# Reading a nanobody interface on an aldo/keto reductase

The surface this nanobody covers is a patchwork of loops and helix on an aldo/keto reductase from Methanobacteriaceae. None of these binders has been made or assayed; structures and outcomes alike are computed.

The target sequence, possibly just one domain: MKKLGFGLMRLPLFDEGDYSSVNQDLVNQMVDLFMDNGFNYFDTGYVYLGGNSEKSFRKAVVERYSRDSYVIADKLPLFDFEDVGQMQVIFDKQLERCGVDYFDYYLLHNVSTMNSANFIKLIPLNLLGI

The starting nanobody: QVQLVESGGGLVQPGGSLRLSCVASGFTDGIYLTNWFRQAPGKEREFVAGVLDLEDVTYYADSVKGRFTVSRDDAKNTVYLQMNSLKPEDTGVYYCKRSSLGSLGSLWGQGTQVTVSS

Numbering runs sequentially along each chain, without an antibody scheme. On the target, one loop presents Tyr46 and Val47, another carries Leu78 and Phe79 beside the acidic Asp80, Glu82 and Asp83, and a helical stretch supplies Gln86, Val89, Ile90, Lys93 and Arg97. Each variant makes replacements in the parent, the best binder so far, and is judged against it.

## Around Phe79 and the acidic loop

We begin with Leu33Trp, Val57Leu and Ser103Arg, one in each of the binder's three CDR loops. Leu33 rests on the target's Phe79 and Phe81, Val57 meets its Tyr46, Val89, Ile90 and Lys93, and Ser103 grazes its Leu78. True or false: this variant is predicted to bind less tightly? False; it comes out tighter, and with all three replacements it becomes the parent.

Trp33 reaches from the target's Phe79 to Gln86, Val89 and Ile90, Leu57 concentrates on Val89 and Ile90, and Arg103 brushes Asp80. The broad indole plausibly fills the space between loop and helix, though the credit can't be divided.

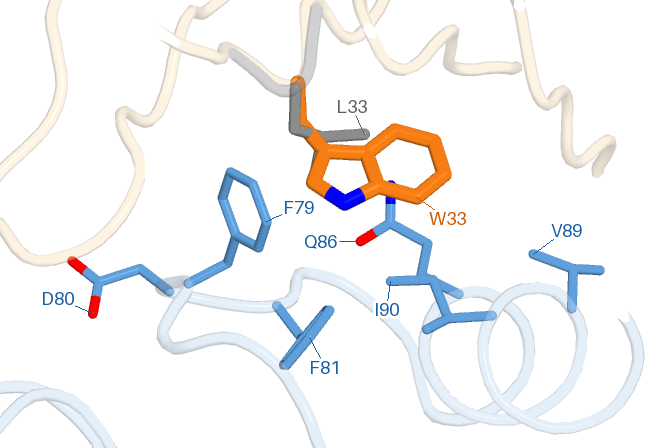
Leu33Trp near the target's Phe79, Gln86, Val89 and Ile90, with the old side chain gray, the new one orange and target residues blue. Only one of the repeated predictions is pictured each time, with dashes for its possible hydrogen bonds; the description keeps to bonds found in a majority of the models.

Next come Trp33Phe, Ser99Asp and Leu101Arg. Trp33 bridges loop and helix, while in CDR3, Ser99 skims the target's Phe79, Asp80 and Glu82, and Leu101 nestles against its Val47, Pro77, Leu78 and Phe79. Any predicted binding penalty? Yes, a large one.

Phe33 falls short of the target's Val89 and Ile90, Arg101 loses Pro77, and Asp99 hydrogen-bonds to the Asp80 backbone. A smaller ring, a charge in a greasy site and an acid beside an acid could each contribute.

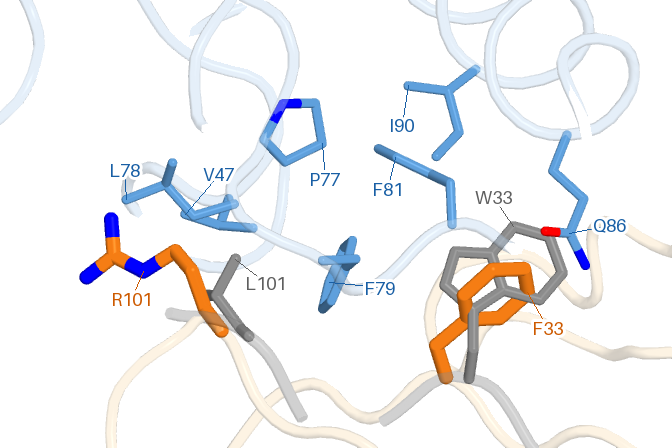
Trp33Phe and Leu101Arg with the target's Val47, Leu78, Phe79 and Gln86.

Asn35Asp alters a CDR1 residue that lies against the target's Glu82 and hydrogen-bonds to its Gln86. What's the predicted effect on binding? Negative, and strongly so.

Asp35 keeps the hydrogen bond, but both it and the binder's framework Phe47 lose touch with the target's Glu82. The side chain's shape hardly changes, so repulsion between carboxylates is the likely cause.

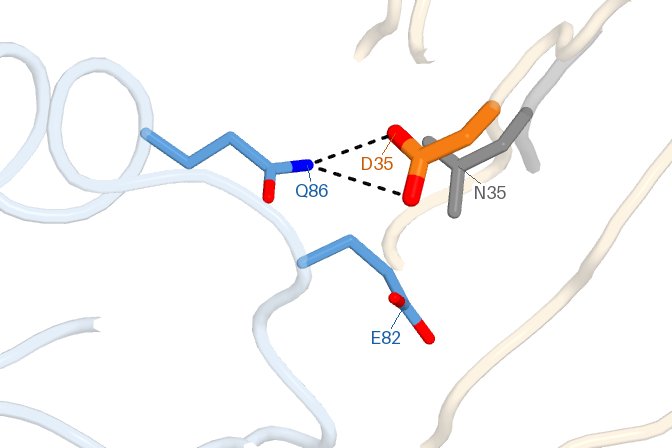
Asn35Asp beside the target's Glu82 and Gln86.

Ser99Val replaces the serine that skims the acidic loop. Would it hurt the binder's modelled grip? Yes, it would weaken it.

Val99 presses on the target's Phe79 and Asp80, but the binder's Leu52 slips off Phe79 and its Asn35 off Glu82. Perhaps anything bigger than serine crowds this spot.

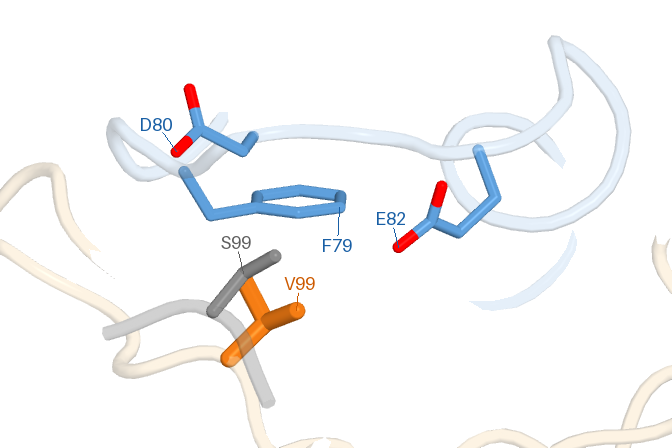
Ser99Val with the target's Phe79, Asp80 and Glu82.

Arg103Lys exchanges positive side chains at a position that only brushes the target's Asp80. True or false: predicted binding gets weaker? False; it is roughly equal, and the parent stays.

Lys103 makes the same glancing contact, suggesting that either cation serves at this edge.

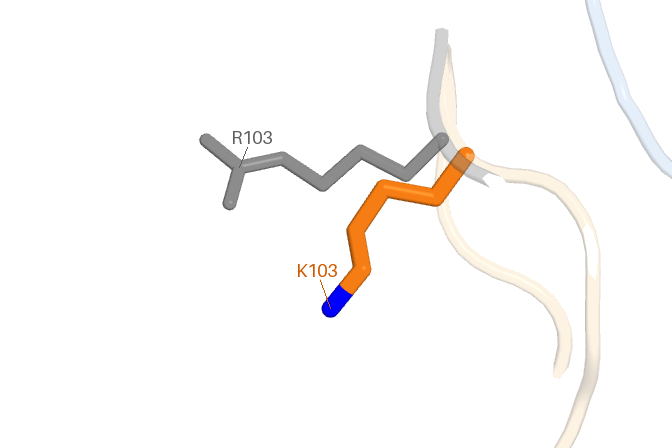
Arg103Lys, with no target residue close enough to draw.

## The helix face and its neighbors

Leu52Ala and Leu57Tyr arrive together in CDR2. Leu52 touches the target's Tyr46, Phe79 and Ile90, and Leu57 covers its Val89 and Ile90. Is there a penalty in the prediction? Yes, a severe one.

The variant has no reliable modelled position on the target, so its contacts can't be read. Alanine may leave a cavity, tyrosine may be too bulky, or both.

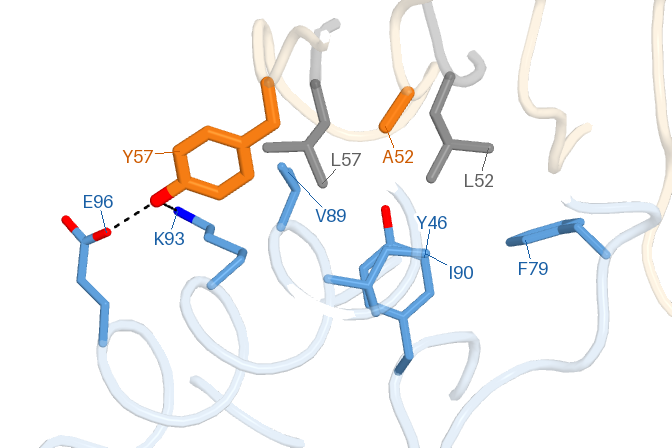
Leu52Ala and Leu57Tyr with the target's Tyr46, Phe79, Val89 and Ile90.

Leu57Gly removes the side chain covering the target's Val89 and Ile90. What does that do to computed binding? Negative.

Gly57 scarcely reaches the target's Val89 and Lys93, and the binder's Leu52 also loses Phe79 and Ile90. The two leucines seem to support each other as one hydrophobic patch.

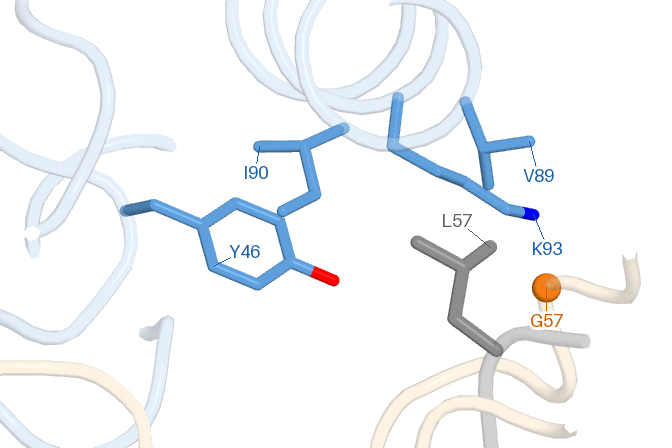
Leu57Gly facing the target's Val89, Ile90 and Lys93.

Glu55Gln neutralizes a CDR2 residue that forms salt bridges with the target's Lys55, Lys93 and Arg97. Would that loosen the predicted grip? No, binding should hold about steady, and the parent is unchanged.

Gln55 still lies along the target's Lys93 and Arg97. Exposed salt bridges often earn little, since water competes for both partners, and that may be the case here.

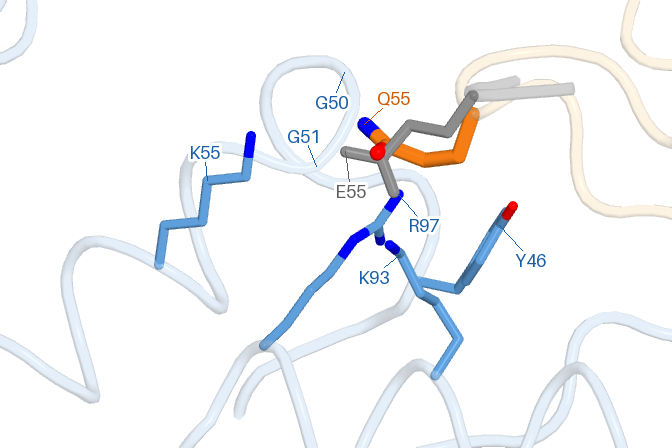
Glu55Gln near the target's Lys55, Lys93 and Arg97.

Now take Tyr59Leu, Leu104Gly and Gly105Met. Tyr59 lies over the target's Asp83, Gly85 and Gln86, hydrogen-bonding to Asp83. In CDR3, Leu104 touches the target's Ser112, and the Gly105 backbone bonds to its Asp80. True or false: the model has this variant binding less tightly? True, by a wide margin.

Leu59 keeps the packing but has no hydroxyl for the hydrogen bond, and neither new CDR3 residue holds a lasting contact. Moving a glycine may also reshape that loop.

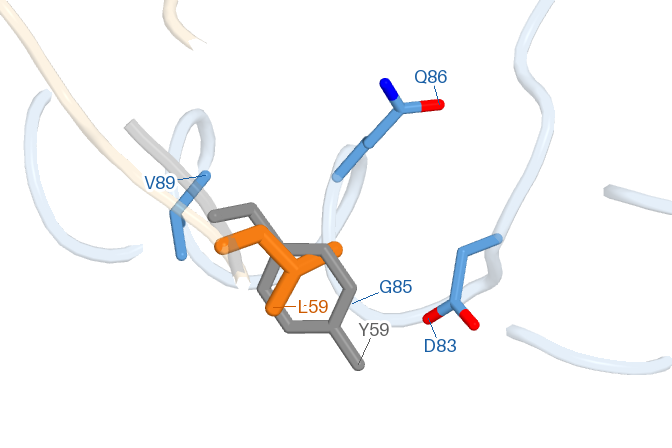
Tyr59Leu over the target's Asp83, Gly85 and Gln86.

## The Tyr46 loop and the helix beside it

Ile31Glu, Leu54Gln and Gly102Leu span all three CDRs. Ile31 touches the target's Val47. Leu54 covers its Tyr46, Val47 and Gly50, with a backbone hydrogen bond to Tyr46, and Gly102 pairs backbone to backbone with its Leu78. Any cost to predicted binding? Yes, it drops.

Glu31 and Gln54 only graze the target's Tyr46 loop, while Leu102 gains Val47 but gives up the Leu78 bond. Polar side chains probably make poor covers for this largely nonpolar patch, though none is tried alone.

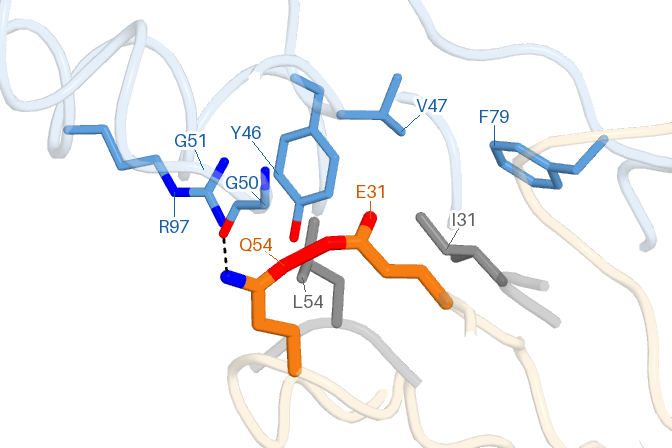
Ile31Glu and Leu54Gln with the target's Tyr46, Val47 and Gly50.

Another variant combines Ile31Val, Tyr32Pro and Leu57Arg. Ile31 sits on the target's Val47, Tyr32 just reaches its Phe79, and Leu57 lies on its Val89 and Ile90. The expected effect on binding, in brief? Sharply negative.

No trustworthy binding geometry emerges, leaving only guesses: proline could distort CDR1, and arginine brings charge to a hydrophobic part of the helix.

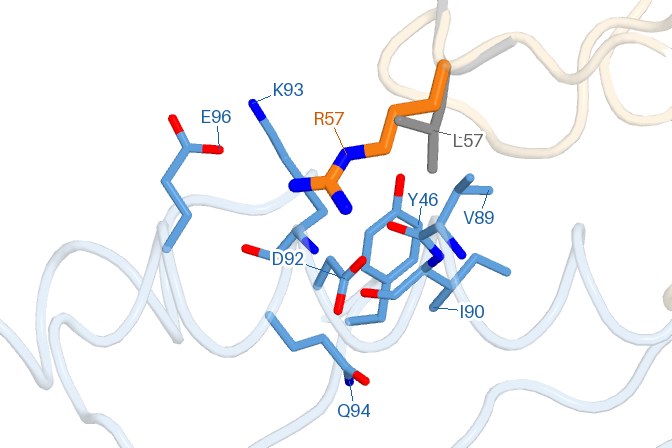
Leu57Arg, with the variant laid onto the parent's pose, near the target's Val89, Ile90 and Lys93.

Leu57Met offers the target's Val89 and Ile90 a longer, unbranched partner in place of leucine. Would the modelled grip suffer? Yes, it would weaken.

Met57 keeps both contacts and adds the target's Tyr46 and Lys93, but the binder's Leu54 loses its backbone bond to Tyr46. That bond also vanishes harmlessly with Glu55Gln, so the contacts don't explain much. Leucine's compact, less flexible shape may simply fit better.

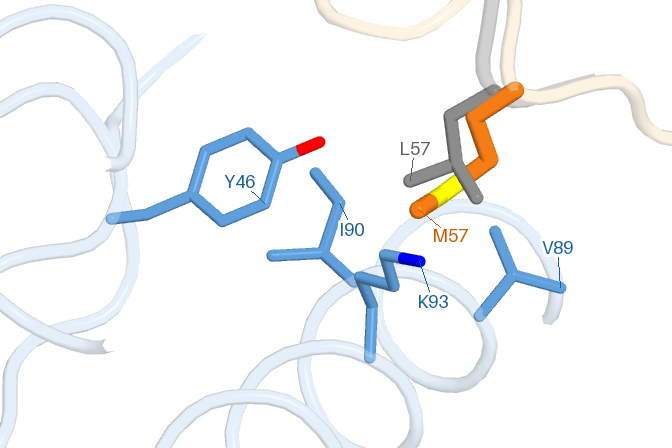
Leu57Met with the target's Tyr46, Val89, Ile90 and Lys93.

## Around Asp83 and Gln86

Consider Leu52Asp, Tyr59Arg and Arg103His. Leu52 sits among the target's Tyr46, Phe79 and Ile90, Tyr59 hydrogen-bonds to its Asp83, and Arg103 brushes its Asp80. True or false: weaker binding is predicted? True, much weaker.

Asp52 hydrogen-bonds to the target's Tyr46, Arg59 forms a salt bridge with Asp83, and His103 makes no persistent contact. The new polar bonds probably can't repay swapping hydrophobic packing for a charge at position 52.

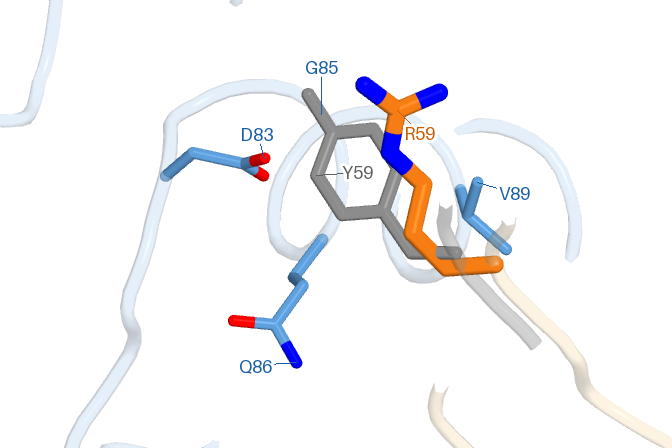
Tyr59Arg with the target's Asp83, Gly85 and Gln86.

Ile31Asp, Tyr59Gln and Ser100Glu follow. Ile31 contacts the target's Val47, Tyr59 covers its Asp83, Gly85 and Gln86, and Ser100 skims its Leu78 and Phe79. Does the prediction show a penalty? Yes, it does.

Gln59 preserves the hydrogen bond to the target's Asp83, Asp31 leaves Val47, and Glu100 remains peripheral. Lost nonpolar cover and extra negative charge facing an acidic surface are both plausible causes.

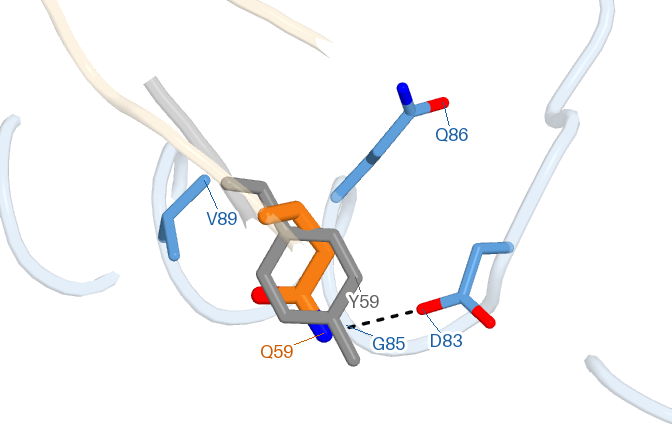
Tyr59Gln beside the target's Asp83, Gly85 and Gln86.

## Between Phe79 and the basic rim

Trp33Met, Leu54Tyr and Ser99Asn touch separate sites. Trp33 links the target's Phe79 to the helix, Leu54 covers its Tyr46 loop, and Ser99 skims its acidic loop. The computed effect on binding? Negative, heavily.

Tyr54 adds hydrogen bonds to the backbone of the target's Gly50 and Gly51, and Asn99 to that of Asp80. Met33, however, reaches only Phe79 and Phe81. Losing the helix contacts may be costly, although the enlarged residue 99 is a suspect too.

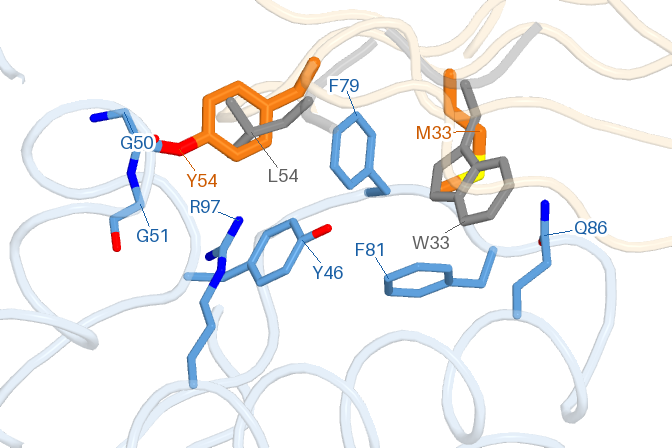
Trp33Met and Leu54Tyr with the target's Tyr46, Gly50, Phe79 and Gln86.

Ile31Tyr is paired with Glu55Asp. Ile31 rests on the target's Val47, and Glu55 forms salt bridges with its Lys55, Lys93 and Arg97. Would this pair hurt the predicted grip? No, it would improve it, and both replacements pass into the new parent.

Tyr31 stays on the target's Val47. The shorter Asp55 keeps the Arg97 salt bridge, lies against Lys93 and hydrogen-bonds to Tyr46. A broader ring or a more closely anchored acid could be responsible.

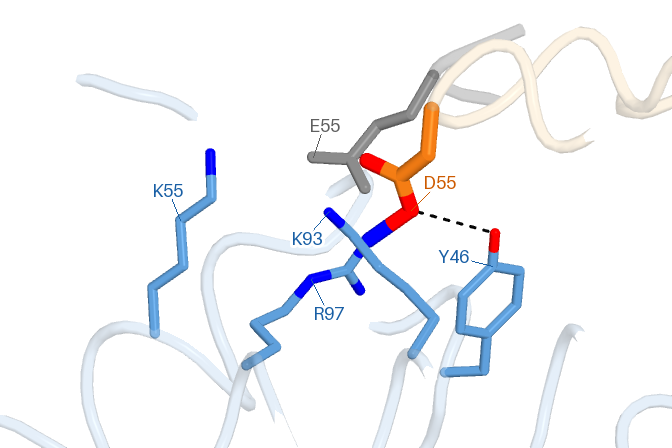
Glu55Asp among the target's Tyr46, Lys55, Lys93 and Arg97.

Asp53Ser changes a CDR2 residue with no consistent hold on the target. True or false: the variant is expected to bind less tightly than its parent? False; it binds more tightly in the model, and the replacement stays.

Ser53 makes no lasting contact either, but the binder's Tyr31 now reaches the target's Phe79, and its Asn35 hydrogen-bonds to Glu82. The benefit looks indirect, perhaps from shedding a negative charge or letting the loops settle.

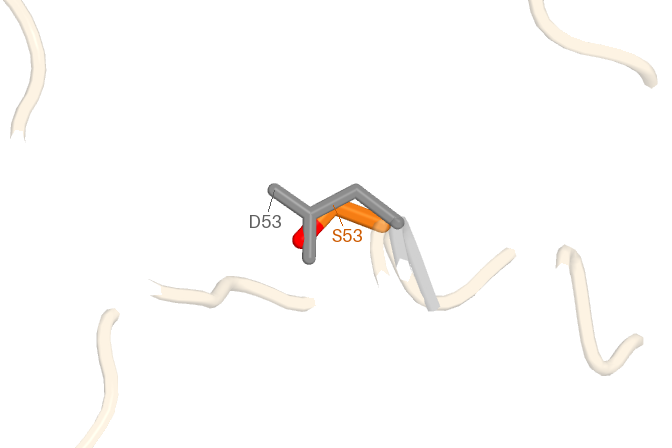
Asp53Ser, with no target residue near enough to show.

## What this surface wants

The best design carries Ile31Tyr, Leu33Trp, Asp53Ser, Glu55Asp, Val57Leu and Ser103Arg. It is predicted to bind far better than the start, through a confidently modelled interface.

Its sequence: QVQLVESGGGLVQPGGSLRLSCVASGFTDGYYWTNWFRQAPGKEREFVAGVLSLDDLTYYADSVKGRFTVSRDDAKNTVYLQMNSLKPEDTGVYYCKRSSLGRLGSLWGQGTQVTVSS

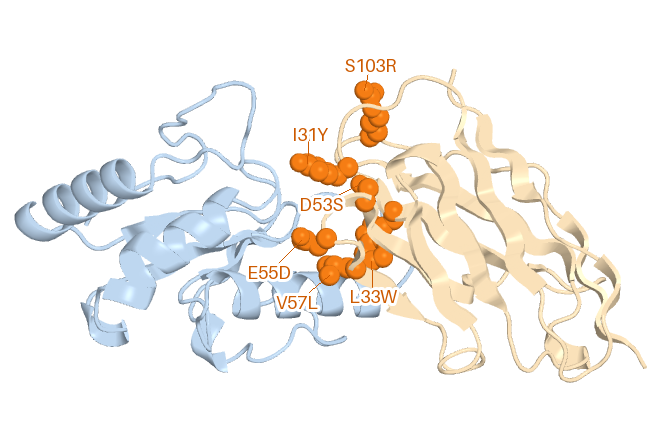
The final complex, target pale blue and binder pale orange, with side chains that differ from the start as orange spheres.

The predictions favor a hydrophobic center. The binder's Trp33, Leu52 and Leu57 together cover the target's Phe79, Val89 and Ile90, while its Tyr31, Leu54 and Leu101 cover the region around Val47. Leucine at 57 beats both glycine and methionine; support for the others comes from combined replacements.

Facing the acidic loop, the models favor a neutral Asn35, a small Ser99, Tyr59 bonded to the target's Asp83 and Gly102 paired with its Leu78 backbone. The binder's unvaried Phe37, Phe47 and Lys97 all meet the target's Glu82. The edges are more forgiving: position 103 takes arginine or lysine, and 55 takes an acid or glutamine. Just off the interface, serine is preferred to aspartate at 53.

The predictions argue against an acid beside the target's Glu82, charges in the hydrophobic center, and trading nonpolar packing for extra hydrogen bonds.